Biochemist: The target is glycerol dehydratase from Clostridium, possibly just one domain of it: MINHYLDKPAIVIYKNKDIKNVVDFDELLWGIEEENIPCRVDIKDEKSAEKLAYKAAQDSKLGIGIGIGNDNRLVITHSKLNFGETLFDVDLERDVYILRNLGSNAARIVKGVPLKKYKD

The starting nanobody, numbered sequentially like the target, is: QVQLQESGGGLEQAGDSLRLSCAASGLILSLSLMGWFRQAPGKEREFVAYIEPVSGSTYYTNSVKGRFTISRDNAKNTVYLQMNSLKPEDTAVYYCARAVRVDLVSDEGDYQYWGQGTQVTVSS

Computed backbone of the complex, before any changes:
Amino acid sequence: MINHYLDKPAIVIYKNKDIKNVVDFDELLWGIEEENIPCRVDIKDEKSAEKLAYKAAQDSKLGIGIGIGNDNRLVITHSKLNFGETLFDVDLERDVYILRNLGSNAARIVKGVPLKKYKD
Amino acid sequence: QVQLQESGGGLEQAGDSLRLSCAASGLILSLSLMGWFRQAPGKEREFVAYIEPVSGSTYYTNSVKGRFTISRDNAKNTVYLQMNSLKPEDTAVYYCARAVRVDLVSDEGDYQYWGQGTQVTVSS
């Protein structure tokens, strides 16, 4: 009972404190929001996107964690995957519209529905 | 680590069927985007099919749509390619691969782990 606030189902996003690319980040959040899956964002000291994603997935009741690191990577993983295993691992300096589809696809993994195709 | 091993290739006649298998280890298949590629003699390796994590939704290149079916058995950690109505143009080495990117529709560069391939030869 005392932990019901910490039990809210959400995709968890851990973002390194020093990364500056706010505009690209909004596209990720909009992608998740359009799929009607809740998410929460916390700021962390950890620099590695992979470590951030792993921890975020462990803290997510929905089993999906996203890590955004000072290594300029965005990593998405699942709570059932071991450290070093990922669903998606992308370079944040890539095209901004990939981030919106990436957010949508993180949510679609939760929902168990087909992923959005981005480039054919 | 991650290992993929294809099997089931062989010599077939046009119109025949063949099923390829891809035994995977070091990964969770239900959480993996898996694909098949093929390389004909003198050609670049080309996309054939993929199957998505979780949903199992599938996608095919136009030349095989309706004839080939990608599937998986999560309990056996194995991906399959059922190839029906084979044509001489299907002659190639077939590769199984695991993707690591969200935009991995048909680009081999977005697949990180590869099997060694299995030869399929279709005579007329």
């Amino acid at each position: 009972m005392i932990n019901h606030y910490l039990d809210k189902p959400a995709i968890v996003i851990y973002k390194n404190k020093d990364i500056k690319n706010v505009v690209d980040f909004d596209e990720l959040l909009w992608g998740i929001e359009e799929e009607n899956i809740p998410c929460r964002v916390d700021i962390k000291d950890e620099k590695s996107a992979e470590k951030l994603a792993y921890k975020a997935a462990q803290d997510s009741k929905l089993g999906i964690g996203i890590g955004i690191g000072n290594d300029n990577r965005l990593v998405i993983t699942h709570s059932k995957l071991n450290f070093g295993e990922t669903l998606f691992d992308v370079d944040l300096e890539r095209d901004v519209y990939i981030l919106r589809n990436l957010g949508s696809n993180a949510a679609r993994i939760v929902k168990g529905v087909p992923l959005k195709k981005y480039k054919d | 680590q991650v290992q993929l091993q294809e099997s089931g290739g062989g010599l077939e006649q046009a119109g025949d069927s063949l099923r390829l298998s891809c035994a995977a280890s070091g990964l969770i298949l239900s959480l993996s985007l898996m694909g098949w590629f093929r390389q004909a003699p003198g050609k670049e390796r080309e996309f054939v099919a993929y199957i998505e994590p979780v949903s199992g939704s599938t996608y095919y290149t136009n030349s095989v749509k309706g004839r080939f079916t990608i599937s998986r058995d999560n309990a056996k950690n194995t991906v399959y390619l059922q190839m029906n109505s084979l044509k001489p143009e299907d002659t190639a080495v077939y590769y199984c691969a695991r993707a690591v990117r969200v935009d991995l529709v048909s680009d081999e560069g977005d697949y990180q782990y590869w099997g060694q391939g299995t030869q399929v030869t279709v005579s007329s």

Structural biologist: All the structures and binding effects we discuss are predicted by computation rather than measured in a laboratory.

Biochemist: What does p.Leu31Phe/p.Tyr50Phe/p.Asp103Asn do to the nanobody?

Structural biologist: It is predicted to be deleterious, so the starting design remains the incumbent, our best so far. In CDR1, Phe31 keeps leucine's contacts with the target's His78 and Leu81 and adds Lys80. Phe50 leans on target Lys117, and Asn103 makes a backbone hydrogen bond with target Tyr118. Binder Ser55 loses target Pro114, but otherwise the contacts do little to explain the decline.

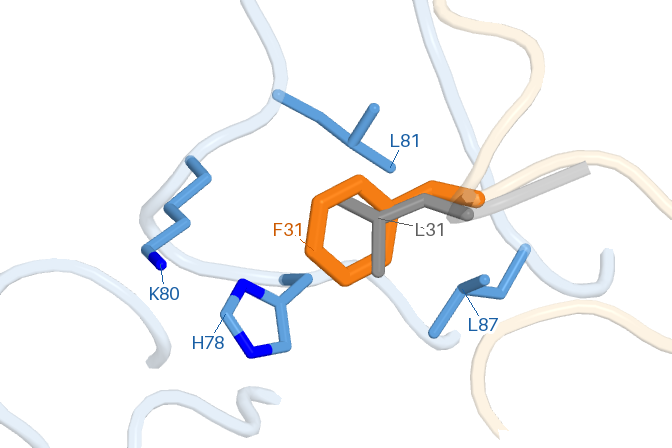
The p.Leu31Phe swap beside target His78, Lys80 and Leu81, with the old side chain gray, the new one orange and target residues blue. The close-ups each come from a single predicted structure, whose polar contacts are dashed; the text follows the consensus of the predictions, so the two can differ.

Biochemist: What about p.Ile28Thr/p.Val102Ala/p.Asp103Gly?

Structural biologist: Predicted binding is improved, and this becomes the incumbent. Where Ile28 rested on the target's Lys80, Thr28 sits against Leu81 and hydrogen-bonds through its backbone to Glu85. In CDR3, Ala102 retains valine's contact with target Phe88, while Gly103 trades packing on Tyr118 for light contacts around it. Smaller, uncharged residues may help this loop settle, though the three swaps share the credit.

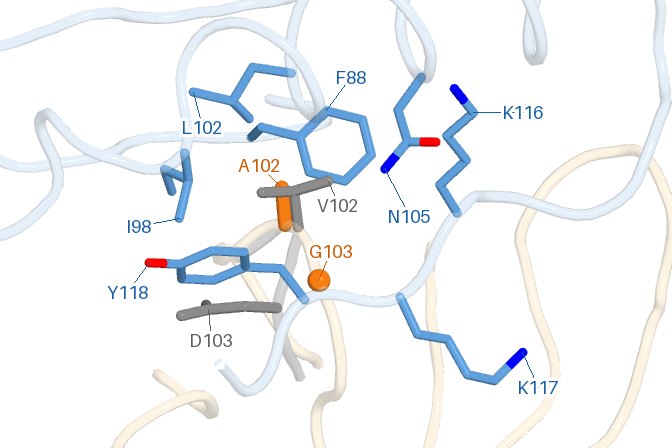
The p.Val102Ala/p.Asp103Gly swaps near target Phe88, Asn105 and Tyr118.

Biochemist: And p.Gly26Asp/p.Thr28Ile/p.Tyr50Asp on that background?

Structural biologist: Predicted binding is reduced, so the incumbent stays. Ile28 still meets the target's Leu81, but the hydrogen bond to Glu85 goes, as does binder Arg101's salt bridge with target Asp95. Asp26 only grazes Glu85, where like charges may repel, and Asp50 only grazes target Lys117. New CDR3 packing on the target's Lys117 and Tyr118 apparently cannot compensate.

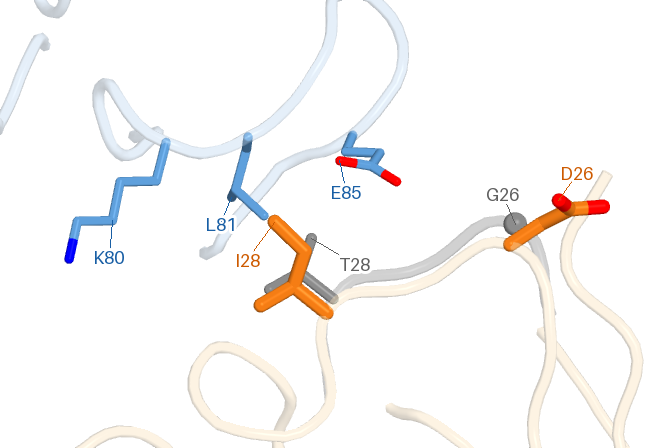
The p.Gly26Asp/p.Thr28Ile swaps beside target Lys80, Leu81 and Glu85.

Biochemist: How does p.Arg101Gly fare by itself?

Structural biologist: It is predicted to be beneficial and is carried forward. Arg101 in CDR3 packed against the target's Asp95 and formed that salt bridge, whereas Gly101 merely brushes Phe88, Asp89 and Val90. Binder Leu31 also gains target Lys80. I infer that room or flexibility in the loop is worth more here than the charge pair.

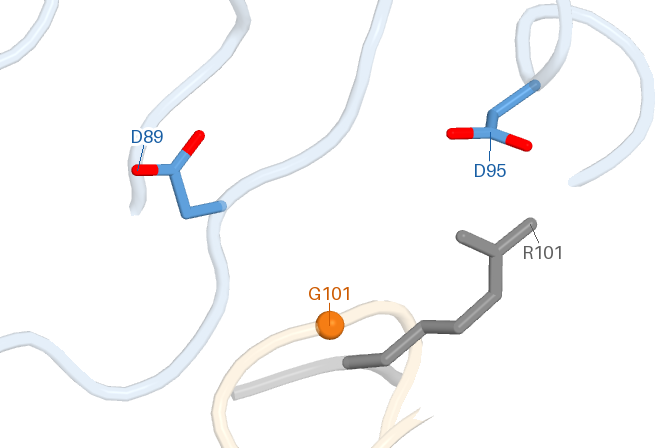
The p.Arg101Gly swap near target Asp89 and Asp95.

Biochemist: What happens with p.Ala99Phe/p.Leu104Asn/p.Val105Phe?

Structural biologist: Predicted binding is improved, giving a new incumbent with all three swaps. Ala99 hardly reached the target's Leu87, and Val105 had no stable partner. Now both phenylalanines lie against target Phe88, and Phe105 also reaches Leu115. Binder Gly103 gains a backbone hydrogen bond with target Tyr118, while position 104 has no lasting contact before or after. Covering a hydrophobic patch with aromatic rings is a plausible explanation, but their separate contributions are unresolved.

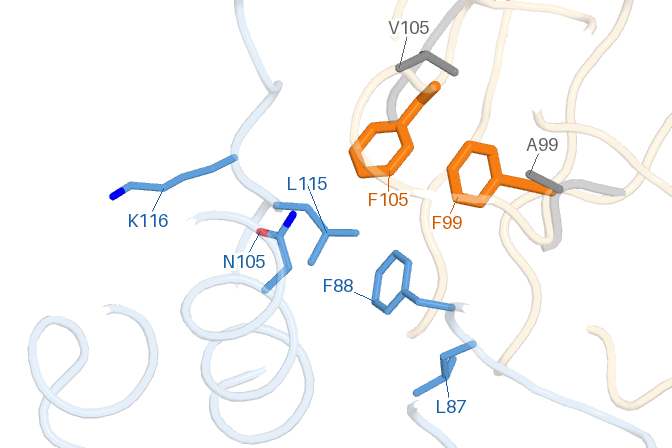
The p.Ala99Phe/p.Val105Phe swaps around target Leu87, Phe88 and Leu115.

Biochemist: What does p.Glu52Arg do in CDR2?

Structural biologist: It is predicted to be strongly deleterious, and we keep the incumbent. Glu52 packs against the target's Pro114 and Leu115 and hydrogen-bonds to the Leu115 backbone. With arginine, no reliable binding arrangement emerges, so I cannot describe new contacts. Its longer side chain cannot accept a hydrogen bond as a carboxylate does, and its positive charge may clash with target Lys116 and Lys117.

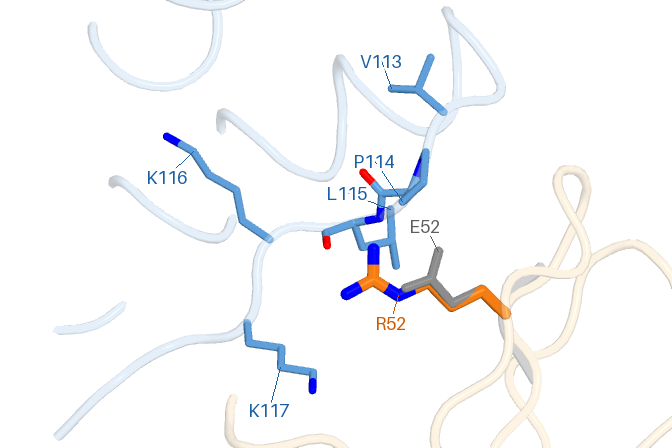
The p.Glu52Arg variant laid onto the earlier design's pose, beside target Pro114, Leu115, Lys116 and Lys117.

Biochemist: And adding a hydroxyl with p.Phe105Tyr?

Structural biologist: That is predicted to be neutral, so Phe105 stays. Tyrosine preserves the packing on the target's Phe88 and Leu115 and adds a hydrogen bond to its Asn105, while binder Ala102 loses target Leu102. The shared ring seems to matter more than the hydroxyl.

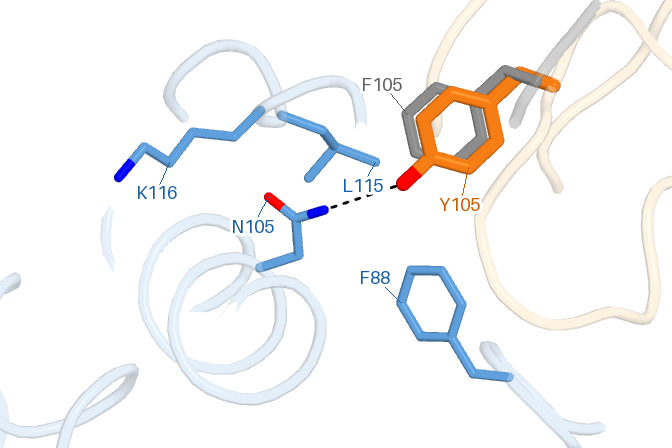
The p.Phe105Tyr swap among target Phe88, Asn105 and Leu115.

Biochemist: How about p.Phe99Arg/p.Gly101Leu/p.Gly103Asp?

Structural biologist: Predicted binding is sharply reduced, and the design is set aside. Arg99 and the unchanged Phe105 both lack the former packing on target Phe88, although binder Ala102 picks it up. Leu101 makes only glancing contacts, as glycine did. Asp103 exchanges the backbone bond with target Tyr118 for a hydrogen bond to Tyr97 and packing on Ile98. Together, these swaps probably disturb how CDR3 covers the hydrophobic patch.

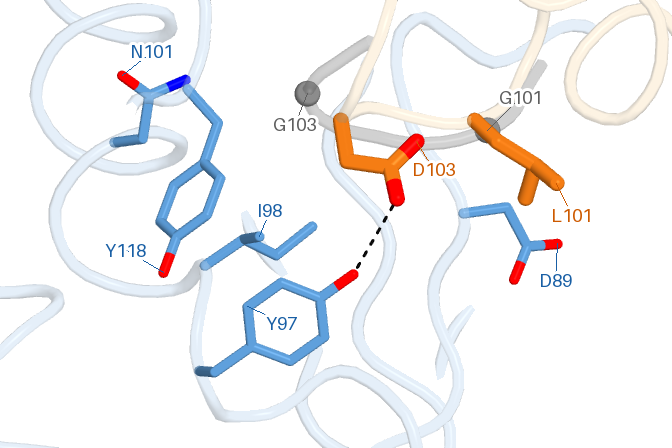
The p.Gly101Leu/p.Gly103Asp swaps near target Asp89, Tyr97, Ile98 and Tyr118.

Biochemist: What comes of p.Gly26Ser/p.Thr28Glu/p.Gly103Ser?

Structural biologist: Predicted binding is essentially unchanged, leaving the incumbent in place. Ser26, like glycine, skims the target's Glu85. Glu28 gives up threonine's packing on target Leu81 and its hydrogen bonds to Glu85, while Ser103 replaces the backbone bond with packing on target Ile98 and Tyr118. Either those bonds are dispensable or the new contacts offset their loss.

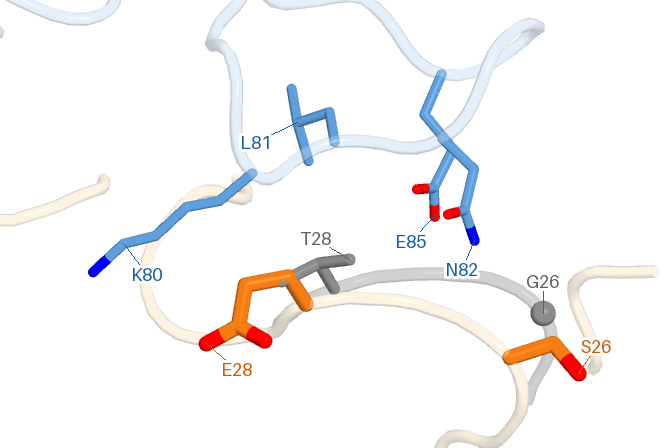
The p.Gly26Ser/p.Thr28Glu swaps beside target Leu81 and Glu85.

Biochemist: And p.Thr28Asn/p.Leu33Gln/p.Phe105Asn?

Structural biologist: This design is predicted to be deleterious and is not kept. Asn28 preserves the packing on target Leu81 and the backbone bond to Glu85, but not threonine's additional bond. Gln33 loses a faint touch on target Leu115. Binder Asn105 leaves the target's Phe88 and Leu115, and Gly103 loses its bond to Tyr118. I suspect the missing ring most, although that swap is not isolated.

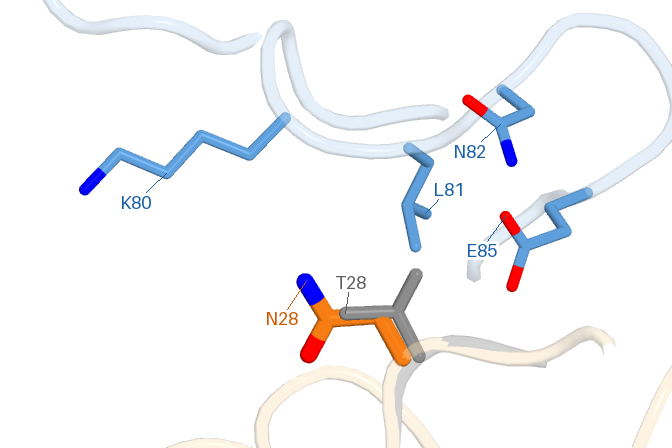
The p.Thr28Asn swap beside target Leu81 and Glu85.

Biochemist: What about p.Leu27Asn/p.Tyr59Pro/p.Phe99Ser?

Structural biologist: The combination is predicted to be neutral, so the incumbent holds. Pro59 loses tyrosine's contact with the target's Lys117, and Ser99 gives up Phe88. The nanobody shifts, and Asn27, where leucine scarcely met the target, hydrogen-bonds to the Lys80 backbone and through its own backbone to Glu85. Those bonds may compensate, and neither Tyr59 nor Phe99 appears indispensable.

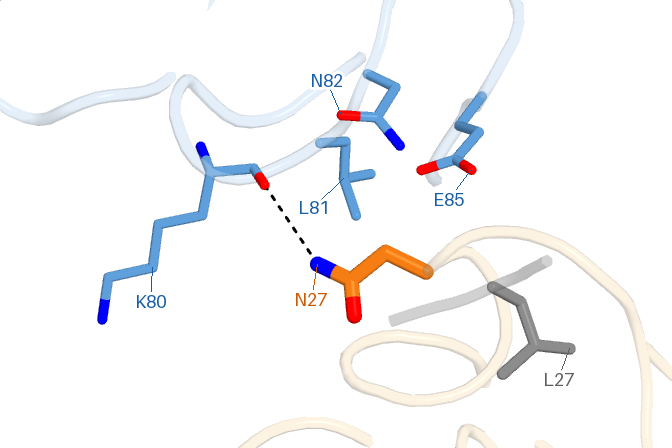
The p.Leu27Asn swap near target Lys80 and Glu85.

Biochemist: How does p.Leu31Pro/p.Tyr59Met/p.Arg98Ser turn out?

Structural biologist: Predicted binding is greatly reduced, and none of these swaps is retained. Leu31 lay against the target's His78, Lys80 and Leu81, Tyr59 rested on Lys117, and Arg98 hydrogen-bonded to the Thr86 backbone. No replacement holds a stable contact, and the nanobody adopts a different pose. Since losing Tyr59's contact was tolerated before, I suspect proline distorting CDR1, the loss of Arg98, or both.

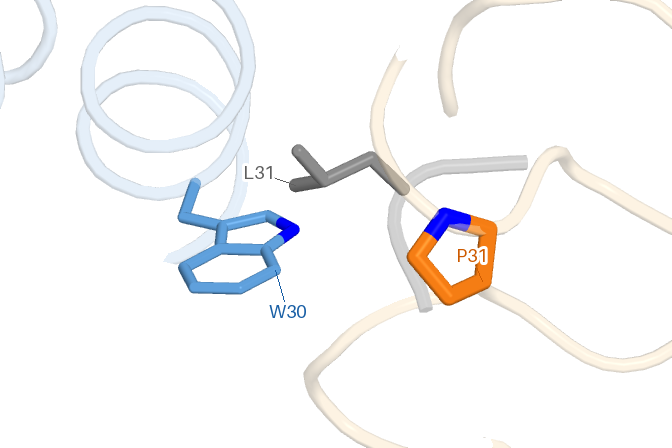
The p.Leu31Pro swap, with the old binder laid onto the new pose and target Trp30 drawn.

Biochemist: And the swaps p.Leu27Ile/p.Leu31Tyr/p.Glu52Asp?

Structural biologist: They are predicted to be deleterious, so we stay with the incumbent. Ile27 remains peripheral, and Tyr31 touches the same target residues as leucine. The shorter Asp52 keeps the hydrogen bond to target Leu115 but no longer packs against it. Neighboring CDR2 contacts rearrange, and binder Tyr59 loses target Lys117. Both designs with an aromatic residue at 31 decline, hinting that leucine fits better, though each carries other swaps.

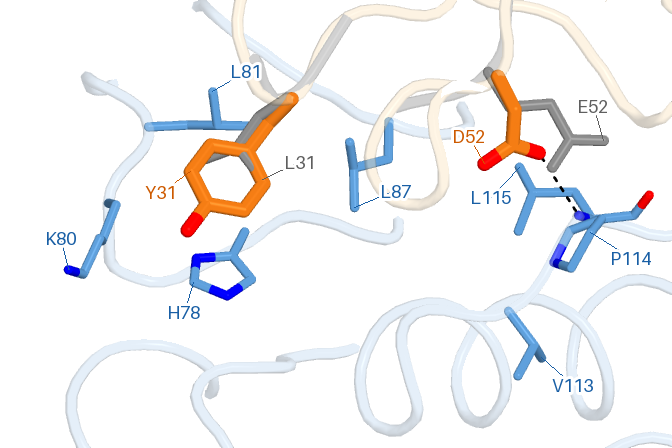
The p.Leu31Tyr/p.Glu52Asp swaps with target His78, Lys80, Leu81, Pro114 and Leu115.

Biochemist: What is the effect of p.Phe99Ala/p.Gly103Asp/p.Phe105Ala?

Structural biologist: Predicted binding is reduced, and the incumbent stands. Neither alanine maintains a target contact, so the rings' packing on Phe88 and Leu115 disappears. Asp103 lies against target Phe88 and Tyr118 without glycine's backbone bond. The pose shifts, bringing binder Ala102 to target Leu87 while Thr28 loses its hold on Leu81 and Glu85. This fits the idea that aromatic packing helps seat the nanobody.

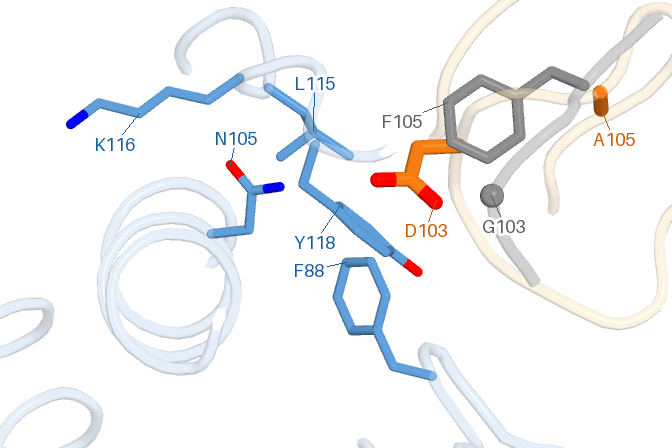
The p.Gly103Asp/p.Phe105Ala swaps near target Phe88, Leu115 and Tyr118, with the old binder laid onto the new pose.

Biochemist: What about p.Gly101Pro/p.Gly103Asp/p.Ser106Tyr?

Structural biologist: That is predicted to be severely deleterious and is dropped. Pro101 now packs on the target's Phe88, while binder Phe99 and Phe105 both lose it. Asp103 gains a salt bridge with target Arg94 but lacks the backbone bond to Tyr118. Tyr106, like serine, finds no lasting partner. Replacing both glycines may force CDR3 into a shape that a salt bridge cannot make up for.

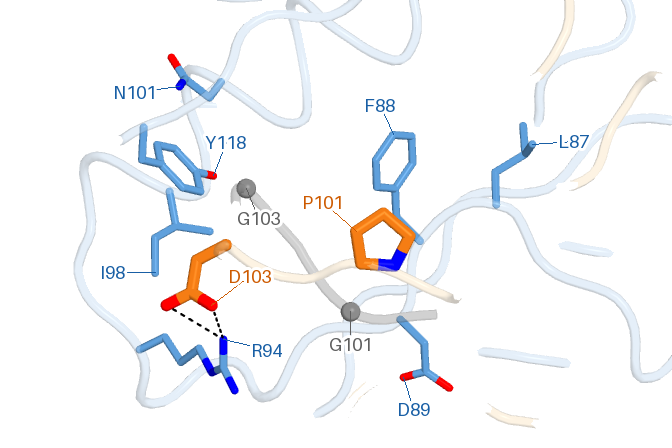
The p.Gly101Pro/p.Gly103Asp swaps near target Phe88, Arg94 and Tyr118.

Biochemist: And p.Ser55Thr/p.Ala102Pro/p.Phe105Tyr?

Structural biologist: Predicted binding is about unchanged, so the incumbent remains. Thr55 extends serine's contact with target Val113 to Gly112 and Pro114. Pro102 keeps alanine's contacts with target Val90 and Ile98, exchanging Leu102 for Asp95. Tyr105 leaves target Phe88 but keeps Leu115, reaches Lys117 and hydrogen-bonds to Asn105 and the Lys116 backbone. Binder Gly103 loses its backbone bond, and the gains and losses seem to balance.

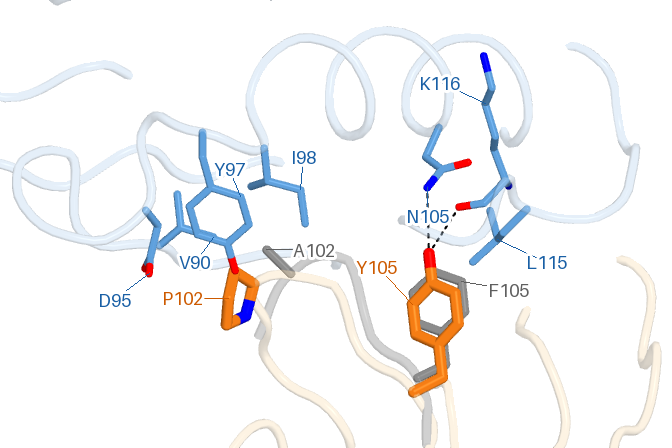
The p.Ala102Pro/p.Phe105Tyr swaps among target Val90, Ile98, Asn105 and Leu115.

Biochemist: What does p.Gly103Asn do alone?

Structural biologist: It is predicted to be neutral, and Gly103 is retained. Asparagine replaces the backbone bond to the target's Tyr118 with packing on that residue and a hydrogen bond to Asn105. Glycine is therefore not required here. By contrast, every design restoring aspartate declines, although always alongside other swaps.

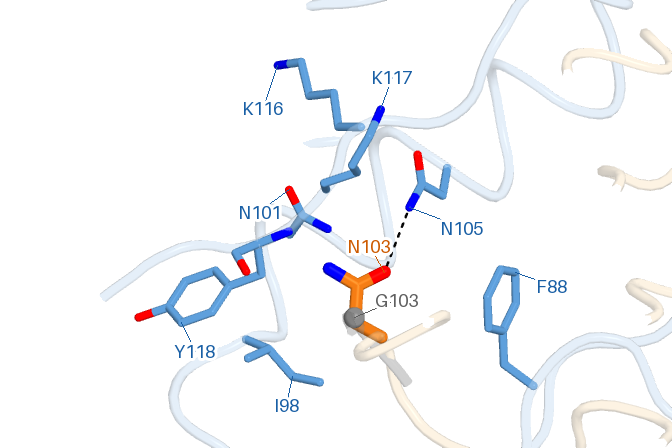
The p.Gly103Asn swap near target Asn105 and Tyr118.

Biochemist: Which design comes out best overall?

Structural biologist: The one carrying p.Ile28Thr/p.Ala99Phe/p.Arg101Gly/p.Val102Ala/p.Asp103Gly/p.Leu104Asn/p.Val105Phe. Its predicted binding is greatly improved over the start, and its interface is modelled with confidence.

Its sequence is: QVQLQESGGGLEQAGDSLRLSCAASGLTLSLSLMGWFRQAPGKEREFVAYIEPVSGSTYYTNSVKGRFTISRDNAKNTVYLQMNSLKPEDTAVYYCARFVGAGNFSDEGDYQYWGQGTQVTVSS

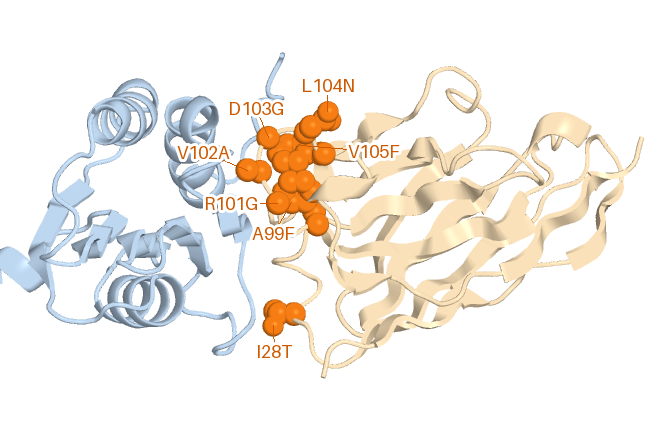
The final complex, with the target pale blue, the binder pale orange and side chains that differ from the start as orange spheres.

Biochemist: So what does this target want from a binder?

Structural biologist: The predictions favor hydrophobic cover for the target's Phe88 and Leu115, supplied by phenylalanine or tyrosine at binder position 105, with Phe99 a less essential partner. They favor glycine at 101, a compact alanine or proline at 102 against target Val90 and Ile98, and glycine, serine or asparagine at 103 beside Tyr118.

Around that center, they favor keeping Glu52 bonded to the target's Leu115 backbone and, less certainly, Arg98 bonded to its Thr86 backbone and Leu31 against His78, Lys80 and Leu81. Thr28 suits the target's Glu85 region but seems replaceable.

The clearest thing to avoid is arginine at 52, and arginine at 101 does worse than glycine. Combined swaps also caution against proline or aromatics at 31, leucine or proline at 101, aspartate at 103 and removing the ring at 105. An extra hydrogen bond or salt bridge does not reliably improve predicted binding here, and the fit of CDR3 over the hydrophobic patch seems to count for more.